The target is a DUF5626 domain-containing protein from Lachnoclostridium sp. An181, or possibly one domain of it.

Target sequence: MKLANKTYSISFTSPLAWKAGYKVNIHNNSIASVHSAWNKEITGKILSARLKKESSKQATYYLTYQRLGFVTSPGVRVTISGTTMKVFGI

Starting minibinder sequence: MVYEAEAKDLEAARRAAKRAAAEAFGLSVEDLDKYFYGSYTIEITDEDGNKVVEVVEKYDDGEREYTAKLIQEGDRVRVRLEEN

Every structure and outcome described here comes from a model's prediction, and none from an experiment.

Is the binder edit Ile42→Val predicted to help or harm binding? Neither, really, so the starting design remains the baseline. Ile42 sits on the binder's second strand, which pairs with a target strand through backbone hydrogen bonds, and its side chain rests against the target's Val87. Valine is a carbon smaller but keeps that contact. Both residues are hydrophobic and branch at the beta carbon, a shape that suits strands, which probably explains the even trade.

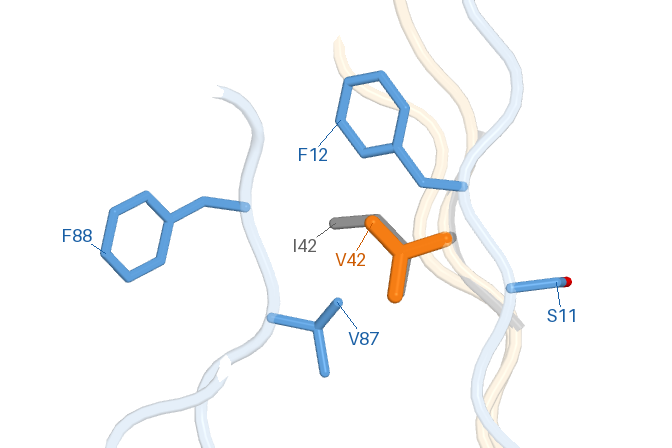
Ile42→Val, with the old side chain in gray, the new one in orange and the target's Ser11, Phe12, Val87 and Phe88 in blue. These views use one predicted model apiece and draw its polar contacts as dashes; the text counts only contacts that most of the models share.

What is the predicted verdict on Ser39→Pro: a help, a hindrance or neither? A help, and this variant becomes the baseline. Ser39, in the loop leading into the second strand, only grazes the target's Pro15. Proline brushes both Thr13 and Pro15 of the target, but the more substantial changes come further along: the binder's Tyr40 now leans on Pro15, and its Ile42 reaches the target's Phe12. Proline's ring restricts the backbone, so it may hold the start of the strand where these neighbors fit more closely.

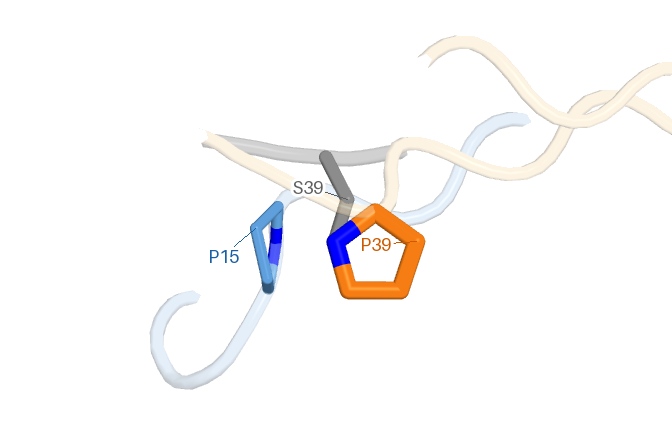
Ser39→Pro beside the target's Pro15.

Suppose we introduce Glu47→Met and Lys51→Asp. Is binding predicted to drop? Yes, steeply, and we keep the baseline. The binder's Glu47, in the loop after the second strand, lies against the target's Lys6 and hydrogen-bonds to the backbone of the target's Thr7. Lys51, on the binder's third strand, just skims the target's Met1. The variant cannot be placed reliably, so its new contacts are unknown. Losing an acidic, hydrogen-bonding side chain beside a lysine is a plausible cause, though we cannot separate the edits.

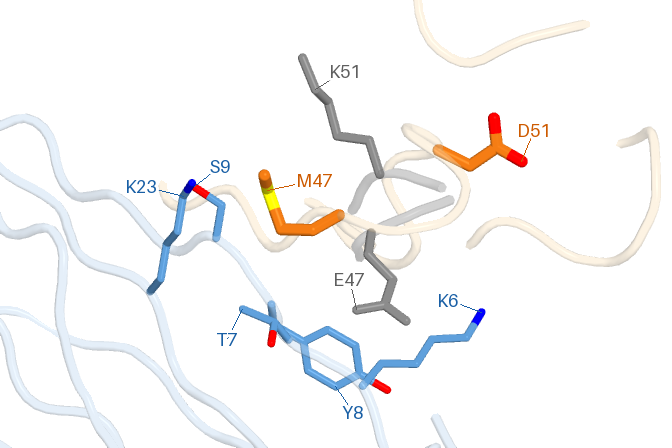
Glu47→Met and Lys51→Asp, with the target's Lys6, Thr7, Tyr8, Ser9 and Lys23.

Do Ile42→Leu and Thr45→Arg together help or harm predicted binding? They harm it badly, and neither is kept. Leucine holds on to the target's Val87 but loses Phe12, and the binder's Ile44 also loses the target's Ile10. Arg45 retains the backbone hydrogen bond that threonine makes with the target's Ser9. Each edit removes a beta-branched residue from the pairing strand, so either or both may loosen the hydrophobic fit even while that bond survives.

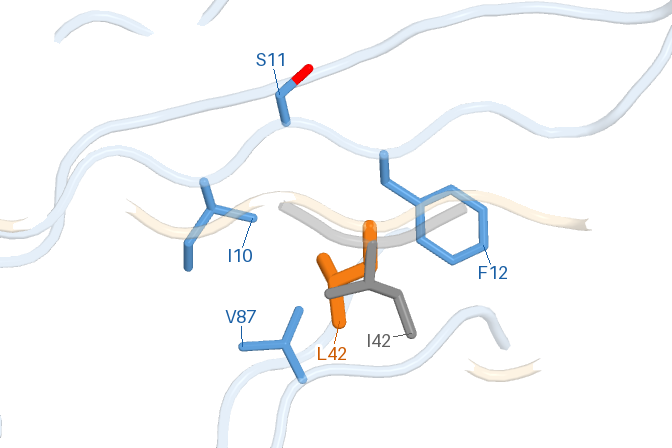
Ile42→Leu among the target's Ile10, Ser11, Phe12 and Val87.

How should we expect Thr41→Ala with Ile44→Ala to count, as a help or a hindrance? A severe hindrance in the prediction, so the baseline stands. The binder's Thr41 pairs its backbone with the target's Thr13, while Ile44 fills a hydrophobic patch made of the target's Met1, Tyr8, Ile10, Met85 and Val87. With both alanines, no dependable arrangement emerges. A lone methyl group probably covers too little of that patch, but alanine also favors strands less than threonine does, so position 41 may share the blame.

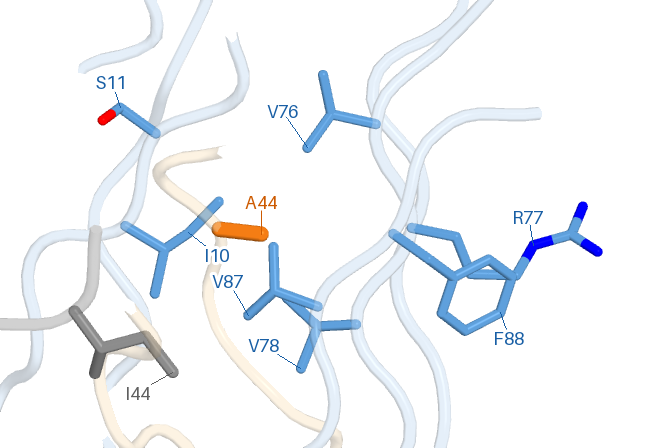
Ile44→Ala, laid onto the earlier design's pose, with the target's Ile10, Ser11, Val76, Arg77, Val78, Val87 and Phe88.

If we make Asp46→Glu and Asp48→Glu, does predicted binding fall? Yes, a long way, and both edits are dropped. The binder's Asp46, ending the second strand, and Asp48, in the following loop, each form a salt bridge with the target's Lys6. Glu46 keeps its bridge and its contact with the target's Tyr8, but Glu48 hardly meets the lysine. Between them, Glu47 loses its contact with Lys6 and one hydrogen bond to the target's Thr7 backbone. The charges are unchanged, so the extra length seems to upset this turn.

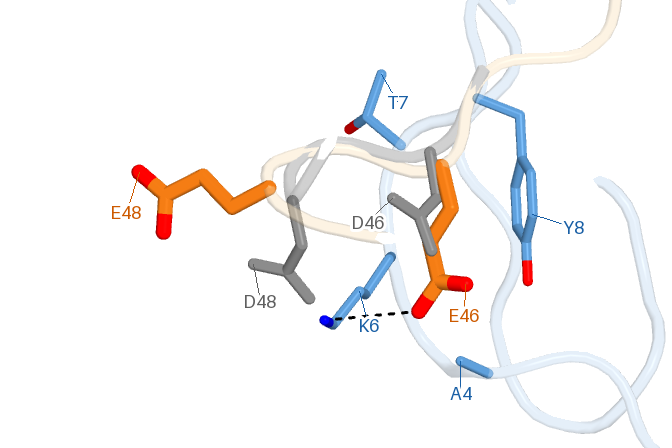
Asp46→Glu and Asp48→Glu near the target's Ala4, Lys6, Thr7 and Tyr8.

Would Glu43→Gln plus Asp46→Arg be expected to help or harm? The pair harms predicted binding greatly, leaving the baseline in place. The binder's Glu43 pairs with the target's Ser11 through its backbone, which glutamine could do in principle. Arginine, however, puts a long, positive side chain where Asp46 bridges to the target's Lys6. Repulsion is a reasonable suspicion, but the variant has no trustworthy placement and the edits arrive together.

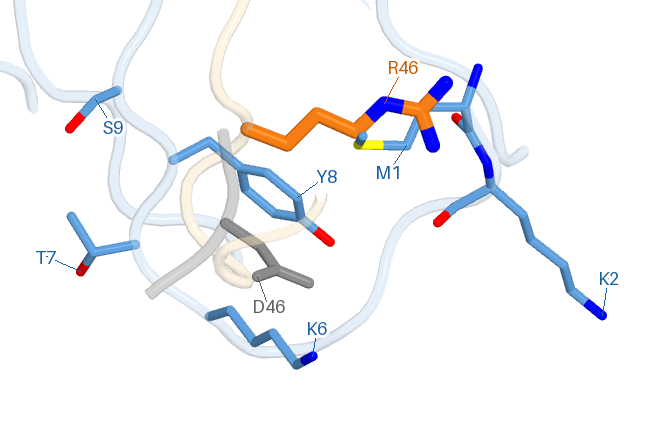
Asp46→Arg, laid onto the earlier design's pose, with the target's Met1, Lys2, Lys6, Thr7, Tyr8 and Ser9.

What is the call on Glu23→Arg: help, hindrance or neither? Neither, says the prediction, and the edit is not carried forward. Position 23 lies on the binder's helix, where neither glutamate nor arginine makes lasting contact with the target. Both residues suit helices, and reversing a charge away from the interface appears to matter little.

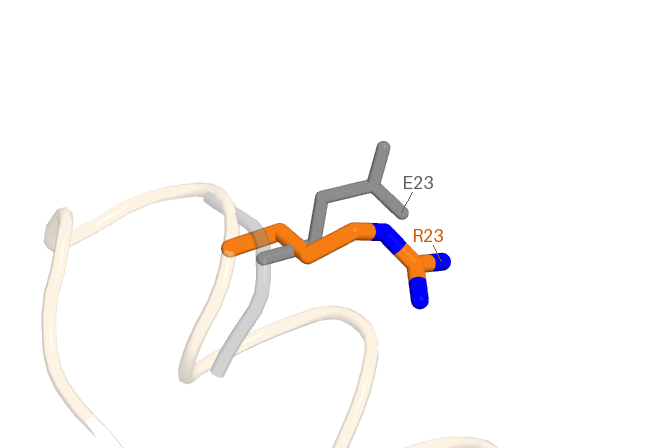
Glu23→Arg, with no target residue near enough to draw.

Imagine Ile44→Val together with Leu70→Ala. Is binding predicted to weaken? No, it is predicted to strengthen, and this becomes the baseline, with Pro39 retained. Val44 still meets the target's Met1, Tyr8, Ile10 and Met85, though it gives up Val87. Position 70, on the binder's fourth strand, stays out of regular contact with the target as either residue. The contacts do not explain the gain. Valine might seat the strand more comfortably, or alanine might adjust the binder's own packing, and we cannot credit either alone.

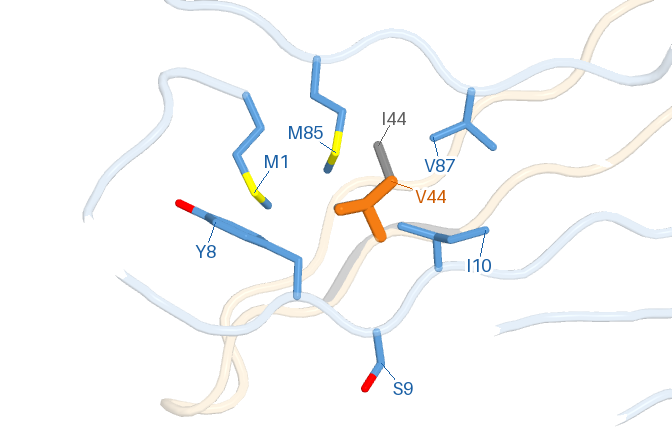
Ile44→Val amid the target's Met1, Tyr8, Ser9, Ile10, Met85 and Val87.

Does Val53→Ile help or harm in the model? It does neither to speak of, so we stay with valine. Position 53 is on the binder's third strand, next to Val52, which touches the target's Met1. Yet neither valine nor isoleucine at 53 engages the target. Neighboring side chains on a strand point in opposite directions, so the added carbon probably faces away.

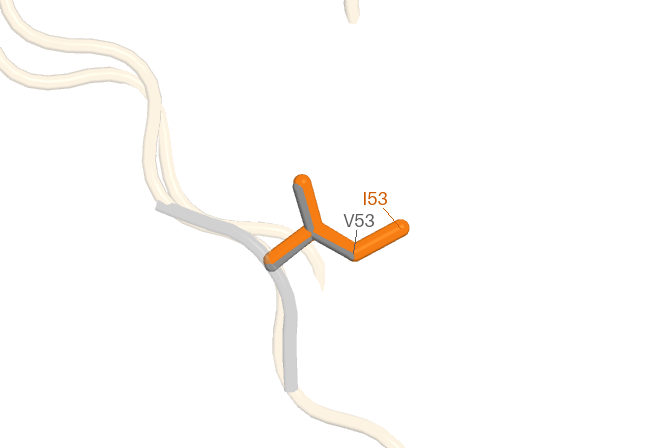
Val53→Ile, with no target residue within drawing range.

What verdict does the pair Ile42→Val and Glu47→Asp receive? It is predicted to be a major hindrance, and the baseline holds. Val42 keeps the target's Phe12 and Val87, while Asp47 keeps the contact with the target's Lys6 and the hydrogen bonds to its Thr7. The contacts therefore offer no explanation. Since valine at 42 was neutral earlier, suspicion leans toward the shorter acid at 47. But that was a different baseline, and trimming 42 may cost more now that 44 is also smaller.

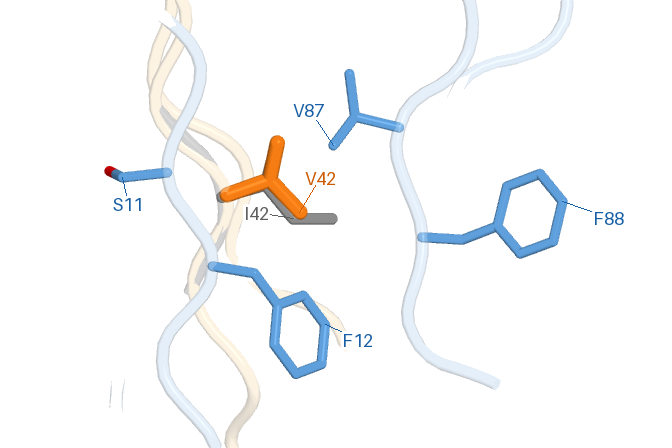
Ile42→Val with the target's Ser11, Phe12, Val87 and Phe88.

Take Asp46→Glu by itself. Should we expect binding to drop? Yes, the predicted drop is large, and aspartate stays. Asp46 lies against the target's Lys6 and Tyr8 and forms a salt bridge with the lysine, whereas this variant finds no convincing position on the target. Glutamate kept the bridge in the earlier double edit, yet that variant fared poorly too. Negative charge is evidently not enough here, and aspartate's short reach is probably part of the fit.

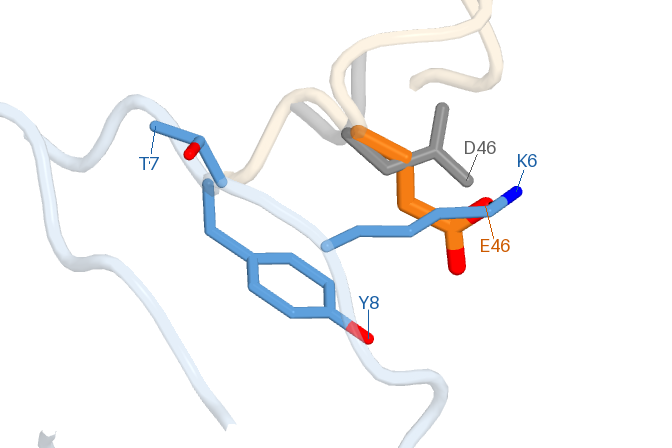
Asp46→Glu beside the target's Lys6, Thr7 and Tyr8.

Is Val44→Phe expected to help or harm? It harms predicted binding severely and is discarded. Valine nestles among the target's Met1, Tyr8, Ile10 and Met85, but with phenylalanine the model cannot settle on a complex. The ring is hydrophobic enough, so its bulk is the likely trouble. Given that isoleucine and valine both fit and the alanine-containing variant fared badly, this patch seems to prefer a medium-sized, branched side chain.

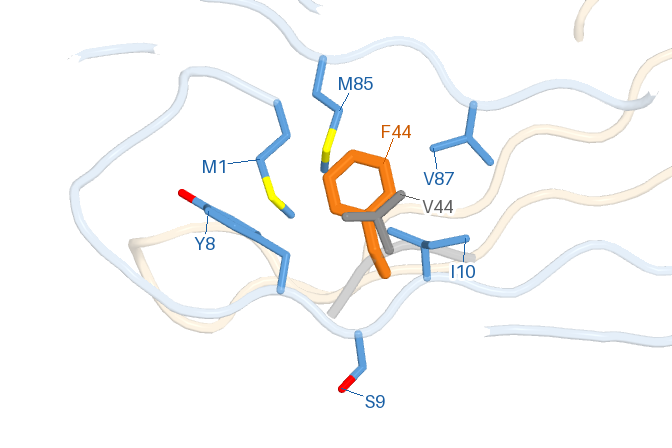
Val44→Phe, laid onto the earlier design's pose, with the target's Met1, Tyr8, Ser9, Ile10, Met85 and Val87.

How do Phe36→Leu and Gln72→Lys rate, as help or hindrance? Neither, since predicted binding is about level, and the baseline is unchanged. Position 36 is in a binder loop and position 72 on the fourth strand, and neither holds a contact with the target before or after. Losing an aromatic ring and gaining a positive charge at these sites apparently leaves the pairing strand undisturbed.

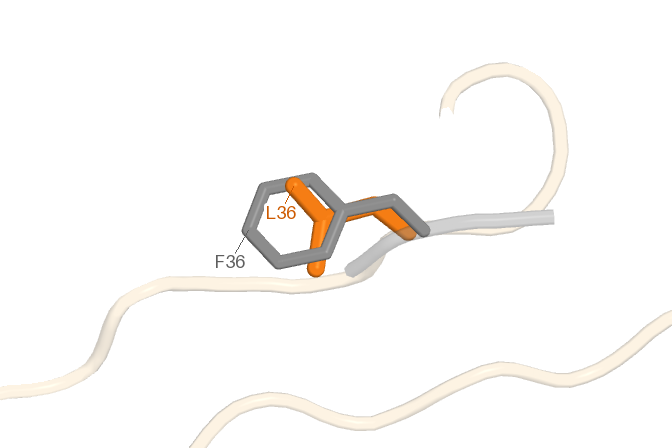
Phe36→Leu, with no target residue close enough to show.

Assume Ala12→Glu and Glu23→Arg go in together. Is binding predicted to decline? No, it is predicted to stay about the same, and neither edit is adopted. Both positions belong to the binder's helix, and neither the old nor the new side chains make persistent contact with the target. The result agrees with Glu23→Arg alone and suggests that these helix positions tolerate changes of charge.

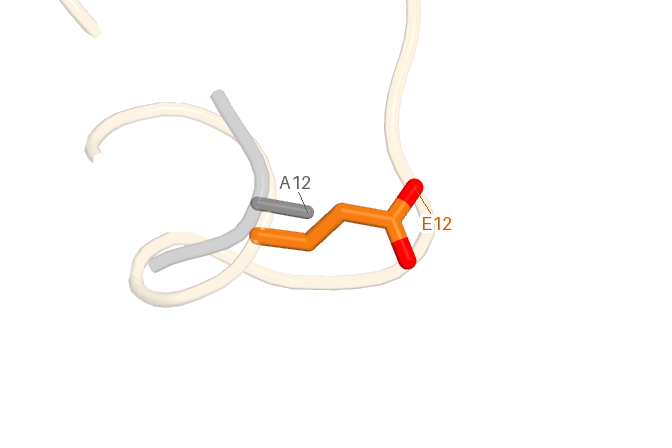
Ala12→Glu, with no target residue nearby to draw.

Does Arg19→Glu help or harm predicted binding? Again neither, and the baseline carries on. This edit turns a positive residue on the binder's helix negative, and neither form engages the target. Although acidic residues cluster around the target's Lys6, adding an acid elsewhere brings no evident benefit. Where a charge sits seems to matter more than the binder's total.

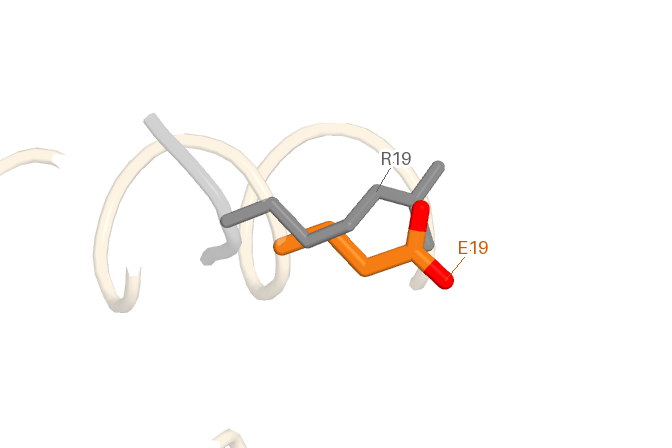
Arg19→Glu, with no target residue in range.

What would your verdict be on Ile42→Gln? The prediction makes it a serious hindrance, so isoleucine stays. Ile42 lies against the target's Phe12 and Val87, and the glutamine variant yields no reliable placement. Glutamine is similar in size, but it lacks the beta branch and ends in a polar amide that needs hydrogen-bond partners. Those hydrophobic side chains offer none, which likely accounts for the loss.

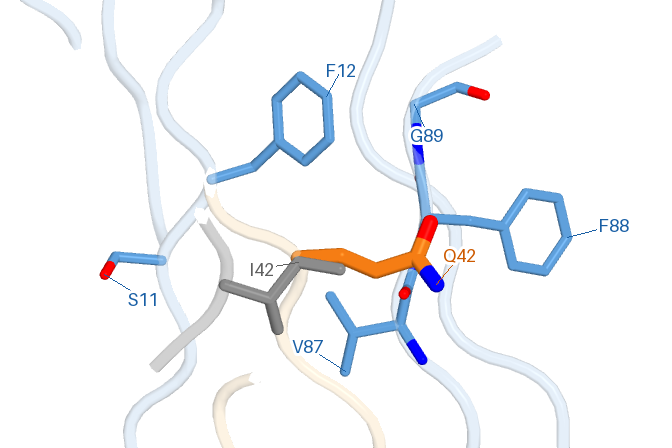
Ile42→Gln, laid onto the earlier design's pose, with the target's Ser11, Phe12, Val87, Phe88 and Gly89.

Say we combine Ile42→Gly with Glu43→Ser. Is binding expected to drop? Yes, it is predicted to fall sharply, and the baseline is retained. Glycine loses the target's Val87 and only brushes its Ser11 and Phe12. Ser43 keeps the backbone pairing with Ser11 and adds another hydrogen bond to it, while the binder's Val44 picks up Val87. These gains do not rescue the variant. The missing side chain and floppier backbone at 42 are the likelier cause, though the serine is not tested alone.

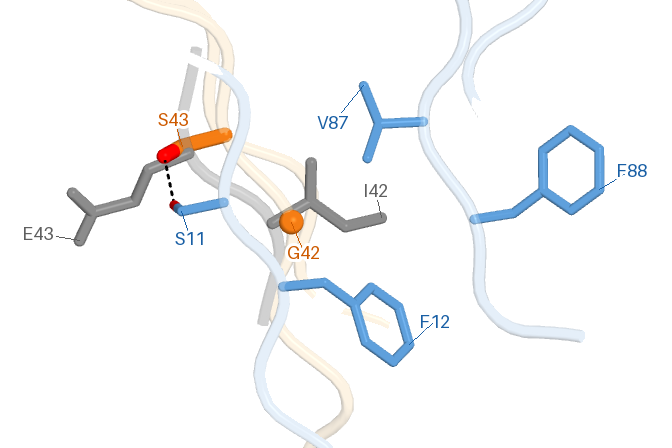
Ile42→Gly and Glu43→Ser with the target's Ser11, Phe12, Val87 and Phe88.

The best design overall carries Ser39→Pro, Ile44→Val and Leu70→Ala. It is predicted to bind far better than the start, and its interface is modelled with confidence.

Final sequence: MVYEAEAKDLEAARRAAKRAAAEAFGLSVEDLDKYFYGPYTIEVTDEDGNKVVEVVEKYDDGEREYTAKAIQEGDRVRVRLEEN

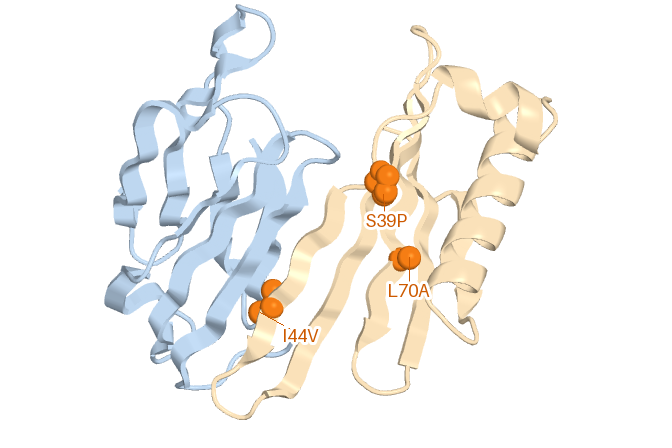
The final complex, with the target in pale blue, the binder in pale orange and the side chains that differ from the start as orange spheres.

So what does this target want from a binder? The predictions favor a strand that pairs with its own, with the backbone of the binder's Thr41, Glu43, Thr45 and Glu47 bonding to the target's Thr13, Ser11, Ser9 and Thr7, respectively. Proline at 39 is favored just before that strand, and the aromatic Tyr40 covers the target's Phe12, Ser14 and Pro15.

Along the strand, the predictions favor beta-branched hydrophobic side chains. Isoleucine at 42 meets the target's Phe12 and Val87, with valine tolerated there only in the starting design. Valine at 44, adopted together with Ala70, fills the patch formed by the target's Met1, Tyr8, Ile10 and Met85, and the binder's Val52 also touches Met1. At the strand's far end, the favored arrangement is Asp46, Glu47 and Asp48 gathered around the target's Lys6.

The clearest things to avoid, by these predictions, are polar glutamine at 42, bulky phenylalanine at 44 and the longer glutamate at 46. Paired edits also counsel against stripping down 42 or 44, or altering the length or charge of the acids from 46 to 48. The helix positions tried make little predicted difference.